Biochemist: Which two sequences are we discussing?

Structural biologist: The target is an antibiotic acetyltransferase from Bacillota, possibly one domain of it, and the binder is a 78-residue minibinder.

Target sequence: MLKIGNFCSIADKVTFMLGLDHPTNLISTYPFKNYFFNGISAISKGDIVLDDDVWIGYNVTILSGVHIGQGAIVAAGAVVTKDVPPYAIIGGVPDKIIKYRFSPNVIEQLLQLDYSQLTDKLIHDHKNELSMQIDHMSPQEIENLFSWFPKKKVDHHSVNRNR

Starting binder sequence: MRVKFPYRDGTLTFVFAGGIVAEISFEFRDGRVRMTLVVVDLASGRSEPERRVVSSDPSEALEIMLEEMEEAVEELRR

Predicted starting complex, target first:
Amino acid sequence: MLKIGNFCSIADKVTFMLGLDHPTNLISTYPFKNYFFNGISAISKGDIVLDDDVWIGYNVTILSGVHIGQGAIVAAGAVVTKDVPPYAIIGGVPDKIIKYRFSPNVIEQLLQLDYSQLTDKLIHDHKNELSMQIDHMSPQEIENLFSWFPKKKVDHHSVNRNR
Amino acid sequence: MRVKFPYRDGTLTFVFAGGIVAEISFEFRDGRVRMTLVVVDLASGRSEPERRVVSSDPSEALEIMLEEMEEAVEELRR
């Protein structure tokens, strides 16, 4: 099935392939079960999952079992054949990572954000911060400017909110 | 979930195992989105009745349509 996170943008003509794979490790990929054995040869590699803050471009095809990480961007026309790391920009057929939106340290910080708790009031109250370019900020600068942004739960690292 | 569709109109296509295809089309008009779900089993030619939702909240509309799609696919597989 398809699961879509919060604050995703999905362009026109996007196709979600939730089945129709054939096993590649049999002697033939022909669907003998369908036509000769009264069965179904097609398989699904599982759900498609879009995490929060994902942007899917025009005319993208996403194969079954693909997980698209938080903050990723899929360029128009891409065919997504494998999982997409968080904050990666990918494109092409088959997909390749073009680049990452931010440095690894910034990405690690942004992964703590919990978009599911981002309310309309928080958005309106913090429009200035939400409009800032952050690609050159340190994790500490991001933490200072976005302390108001809800964070994901920390299991055994209930490590403080200093100040 | 909160989802944005950058175009005023569009379609999303879903292809399921066994040759079942679903299409969700959407159209924005008068501050509302109309979504229409069509689900067809291409092998048999069977289809489910068309399903629709009209909402001022595109995210709510999509959630409803995805749930309706899952139900329709299950019905076609019976």

Biochemist: Where does the binder sit?

Structural biologist: On the target's N-terminal edge. Two binder strands, running through R2 and K4 and through T11 to V15, form backbone hydrogen bonds with target residues between F7 and G19. Greasy target side chains line the site, among them M1, L2, I4, I10, F16 and L18, with the charged D12 and D120 also within reach. A binder helix adds contacts to the target's M1. Structures and binding labels alike are computed, the labels from interface scores on predicted models, and nothing here is measured.

Biochemist: Start with D9S. D9 is on the binder's second strand and only grazes the target's D12. What does serine do?

Structural biologist: The variant is expected to be a stronger binder, so S9 joins the parent sequence. Serine grazes D12 just as lightly, so the contacts say little. One plausible reason is charge: the mutation removes a negative group close to a negative target residue.

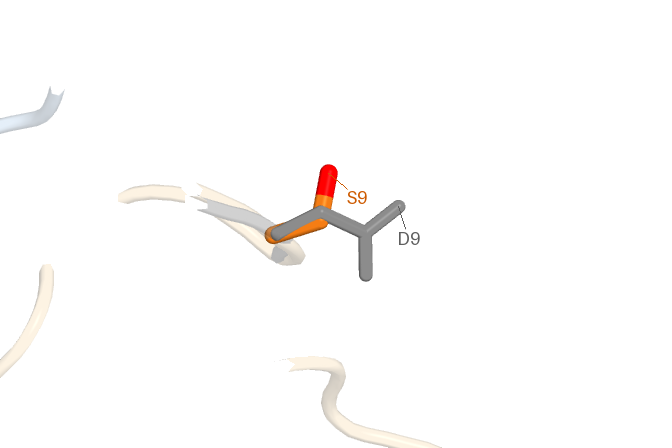
Close-up of D9S, with the old side chain in gray and the new one in orange; no target residue (blue) is close enough to be drawn. Here and below, any dashes link polar atoms that lie close in one sampled model; the discussion ignores those that don't recur across predictions.

Biochemist: Next is M1I, at the binder's first residue. M1 packs against the target's I4.

Structural biologist: This mutation is predicted to diminish binding by a wide margin, and the parent sequence keeps M1. I1 still rests on I4, so the listed contacts don't explain so large a drop. Isoleucine is shorter and branched, and may fill the space less well.

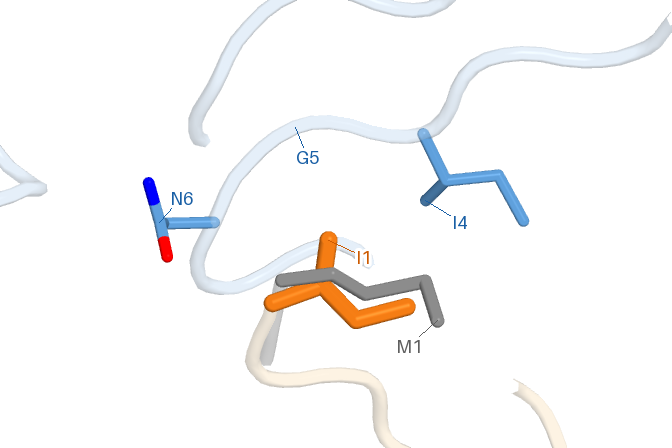
Close-up of M1I beside the target's I4, G5 and N6.

Biochemist: Now M69R, on the binder's helix. M69 lies against the target's M1.

Structural biologist: The variant is expected to be a weaker binder, so M69 stays. R69 gives up the packing on the target's M1 and makes only slight contact with its L2 and L18. A charged group probably suits these greasy neighbors less well than methionine does.

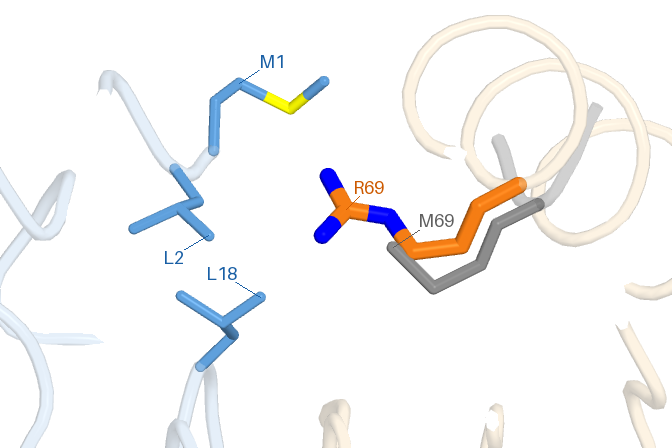
Close-up of M69R with the target's M1, L2 and L18.

Biochemist: One residue along the helix is E70, which also packs on the target's M1. What about E70R?

Structural biologist: Predicted binding is about the same, and the parent sequence is kept. R70 has no lasting contact with the target, so the packing from E70 seems to contribute little.

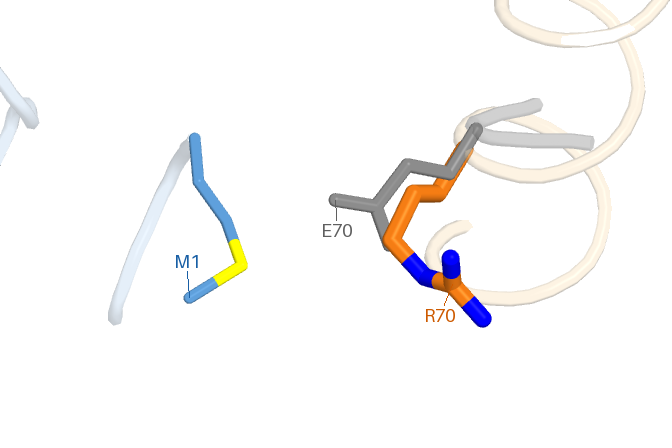
Close-up of E70R with the target's M1.

Biochemist: L12A is on the second strand, where L12 lightly touches the target's I10, A11 and V14.

Structural biologist: It is predicted to diminish binding, and L12 remains. A12 keeps only faint contact, with V14 and F16. The likely reason is size, since alanine offers less greasy surface than leucine.

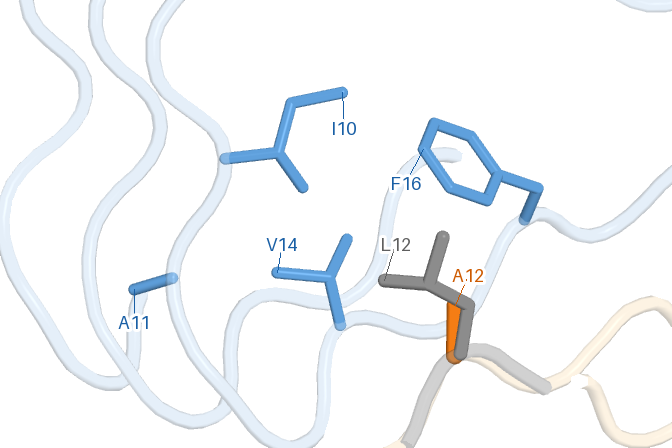
Close-up of L12A with the target's I10, A11, V14 and F16.

Biochemist: R2N changes the first strand. R2 pairs through its backbone with the target's F7 and C8, packs on F7, and forms a salt bridge with D120.

Structural biologist: The asparagine variant is expected to be a weaker binder, so R2 stays. N2 keeps the backbone pairing and packs on N6 and F7, and the binder's L66 gains packing on the target's M1. What disappears is the salt bridge: asparagine is uncharged and cannot replace it, which probably accounts for the loss.

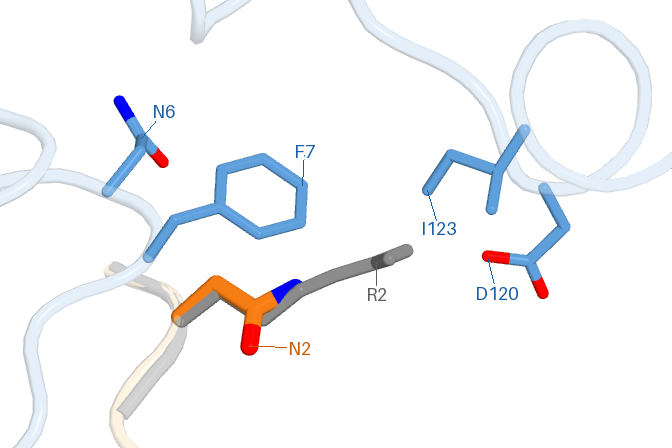
Close-up of R2N with the target's N6, F7, D120 and I123.

Biochemist: P6A is in the loop after that strand. P6 packs on the target's A11.

Structural biologist: The mutation is predicted to diminish binding, and P6 is retained. That is surprising from the contacts alone, because A6 still packs on A11 and even gains backbone hydrogen bonding with I10. Perhaps the loop benefits from proline's stiffness, though the contacts can't confirm it.

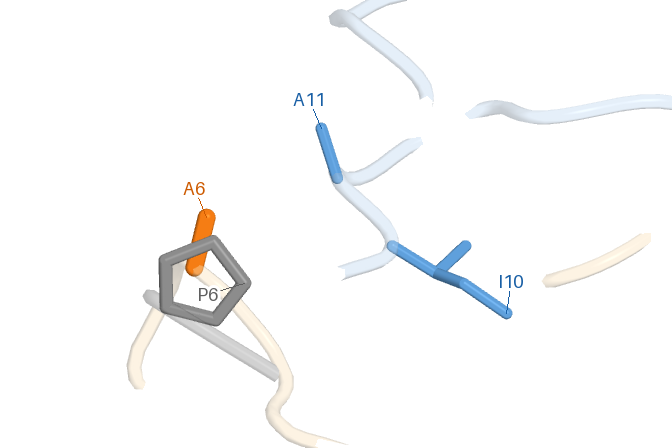
Close-up of P6A with the target's I10 and A11.

Biochemist: F14Y adds a single hydroxyl. F14 sits on the second strand, packed among the target's L2, F16 and L18.

Structural biologist: Even so, the variant is expected to be a much weaker binder, and the parent sequence keeps F14. The model can't place Y14 with confidence, so its contacts are unknown. A polar hydroxyl is probably unwelcome among such greasy side chains.

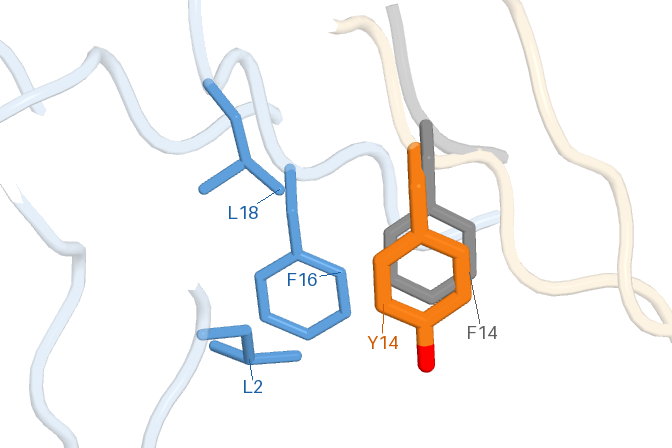
Close-up of F14Y with the target's L2, F16 and L18.

Biochemist: Back to the first residue with M1H. The methionine there packs on the target's I4.

Structural biologist: Histidine is predicted to diminish binding, so M1 stays again. The H1 side chain hydrogen-bonds to the backbone of I4, but the greasy packing is gone. The new bond apparently doesn't make up for it, perhaps because histidine is more polar.

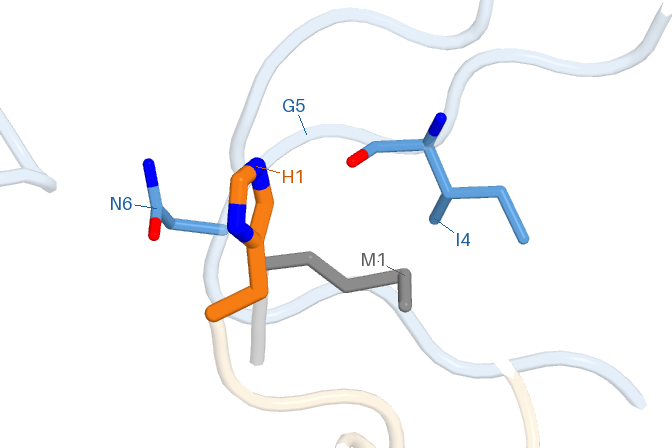
Close-up of M1H with the target's I4, G5 and N6.

Biochemist: And E70A, where glutamate packs on the target's M1?

Structural biologist: No real change in predicted binding, and E70 is kept. A70 only brushes M1. As with arginine here, losing most of the contact costs little, so this position looks tolerant.

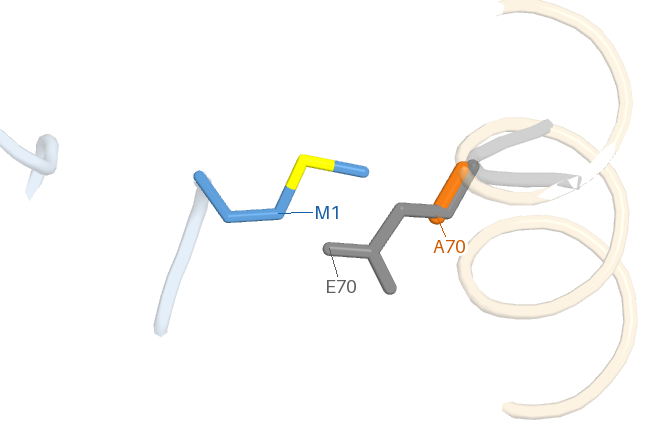
Close-up of E70A with the target's M1.

Biochemist: K4Y is on the first strand. K4 pairs through its backbone with the target's C8 and I10.

Structural biologist: The tyrosine variant is expected to be a stronger binder, and Y4 enters the parent sequence beside S9. The backbone pairing is intact, Y4 also packs on the target's S9, and the binder's P6 now packs on I10. An uncharged side chain may simply lie against S9 more easily than lysine.

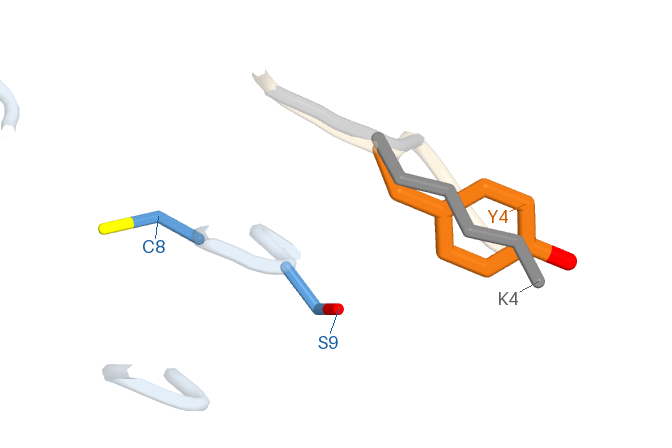
Close-up of K4Y with the target's C8 and S9.

Biochemist: G10I puts a bulky side chain in the turn before the second strand's pairing region. G10 just touches the target's D12.

Structural biologist: It is predicted to diminish binding, so G10 stays. I10 does pack on the target's D12, while the binder's F5 and L12 gain greasy contacts and P6 loses its packing on the target's I10. More contact isn't better here, possibly because a bulky greasy group is a poor partner for a charged aspartate.

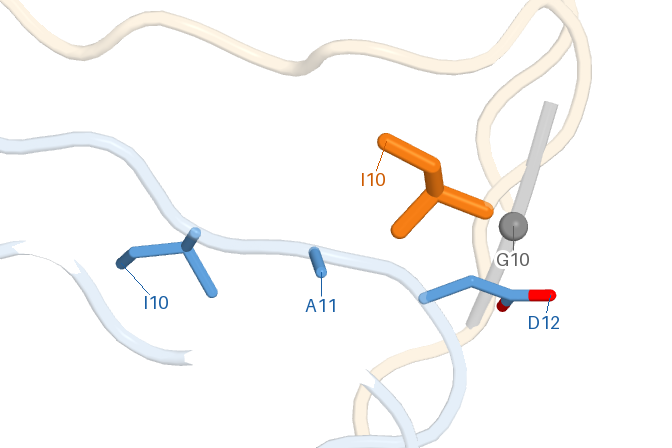
Close-up of G10I with the target's I10, A11 and D12.

Biochemist: Y4T tests the new tyrosine, which pairs with the target's C8 and I10 and packs on S9.

Structural biologist: Predicted binding is essentially unchanged, and the parent sequence keeps Y4. T4 holds the same pairing and still packs on S9. Nearby, R2, V3 and F5 gain contacts while P6 loses one. The aromatic ring therefore doesn't seem essential; being uncharged is a feature both residues share.

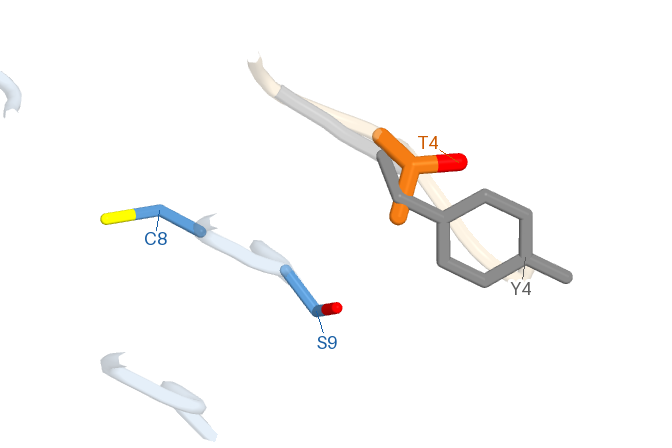
Close-up of Y4T with the target's C8 and S9.

Biochemist: Y7D is in the loop between the two strands. Y7 packs on the target's A11, D12 and Y58.

Structural biologist: The mutation is predicted to boost binding, and D7 joins S9 and Y4 in the parent sequence. D7 packs on D12 alone, but its side chain also hydrogen-bonds to D12's backbone. That polar bond may be worth more than the broader contact of the tyrosine, even with another negative charge nearby.

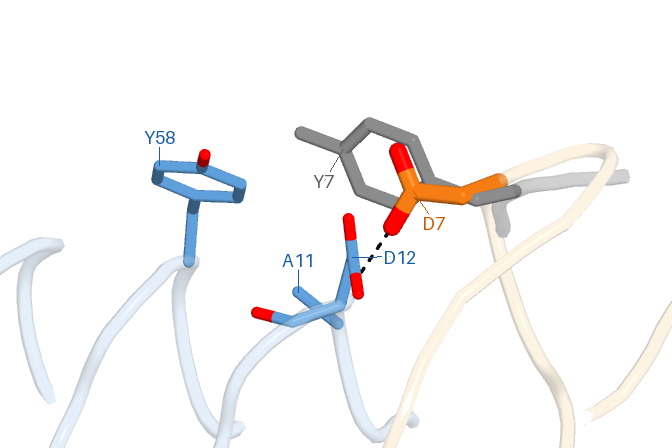
Close-up of Y7D with the target's A11, D12 and Y58.

Biochemist: R32D reverses a charge on the fourth strand, where R32 has no steady contact with the target.

Structural biologist: The variant is expected to bind about as well as the parent sequence, which is left as it is. D32 doesn't make steady contact either, so a small effect is what one would expect.

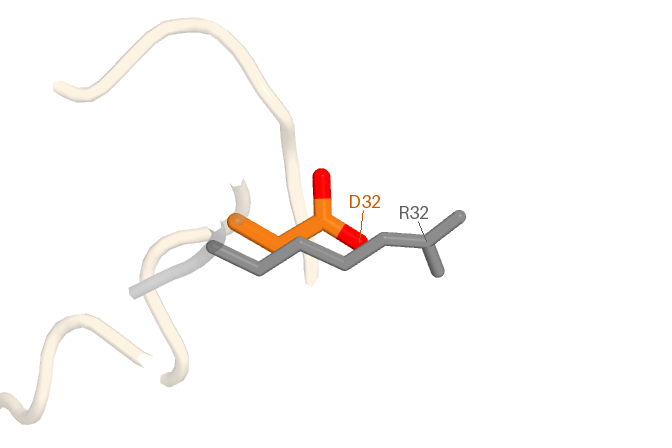
Close-up of R32D; no target residue is close enough to be drawn.

Biochemist: F5W swaps one aromatic for a larger one. F5 lightly touches the target's I10.

Structural biologist: It is predicted to diminish binding severely, and F5 remains. W5 packs on I10, but P6 loses its packing there and D7 loses its packing on D12. The larger ring may be crowding its neighbors in the loop.

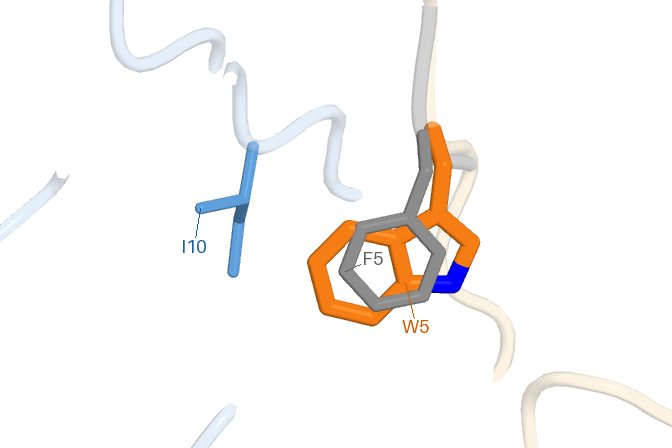
Close-up of F5W with the target's I10.

Biochemist: F26W is on the third strand. F26 has no steady contact with the target.

Structural biologist: Predicted binding stays level, so F26 is kept. W26 reaches the target's D12 and packs on it, and the binder's L12 gains packing on the target's F16. Those extra contacts bring no predicted benefit, and the model doesn't show why.

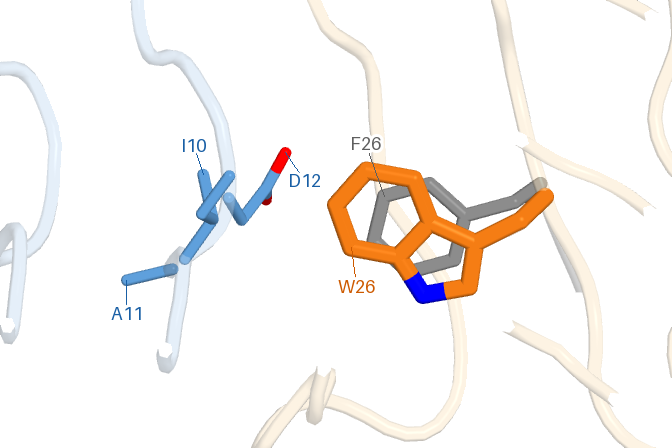
Close-up of F26W with the target's I10, A11 and D12.

Biochemist: And F26Y, starting from the same phenylalanine with no steady contact?

Structural biologist: Again there is no meaningful difference, and the parent sequence stands. Y26 only skims the target's I10, A11 and D12, which fits a small effect.

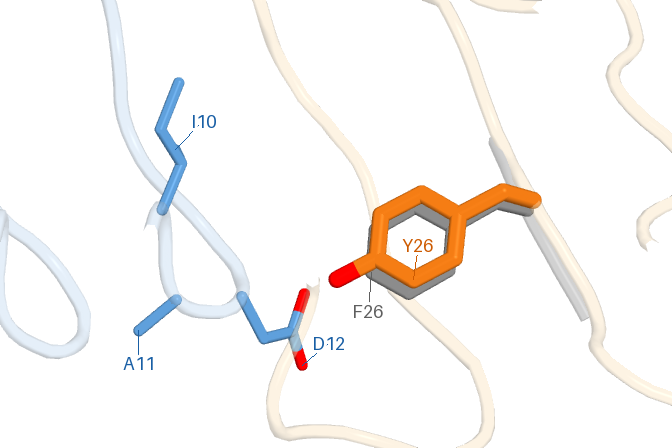
Close-up of F26Y with the target's I10, A11 and D12.

Biochemist: Which sequence stands at the end?

Structural biologist: The one carrying D9S, K4Y and Y7D. Together they make it a much stronger predicted binder than the starting design.

Final binder sequence: MRVYFPDRSGTLTFVFAGGIVAEISFEFRDGRVRMTLVVVDLASGRSEPERRVVSSDPSEALEIMLEEMEEAVEELRR

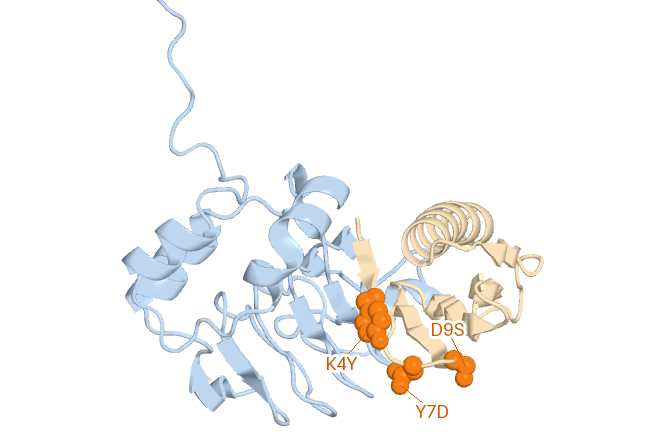
The whole final complex, target in pale blue and binder in pale orange, with the side chains that differ from the start shown as orange spheres.

Biochemist: What does this target want from a binder?

Structural biologist: The predictions favor a strand-paired core with greasy side chains facing the target's greasy patch. F14 should stay a phenylalanine, since even one added hydroxyl is costly. M1 is preferred over both isoleucine and histidine, L12 over alanine, and M69 over arginine.

Around that core, the needs are more specific. At position 2, arginine is favored, probably for its salt bridge with the target's D120. At position 4, tyrosine and threonine do equally well, and tyrosine is expected to beat lysine, so an uncharged side chain that packs on S9 looks suitable.

Near the target's D12, aspartate is favored at position 7, where it can hydrogen-bond to the backbone, yet serine is favored over aspartate at position 9. Negative charge there has to be judged position by position.

The loop is best left compact: keep F5, P6 and G10, and avoid the bulk of tryptophan at 5 or isoleucine at 10. Positions 26, 32 and 70 tolerate the changes tried, so they offer freedom but little predicted gain. Above all, added contacts alone are a poor guide, as G10I, F5W and F26W all show.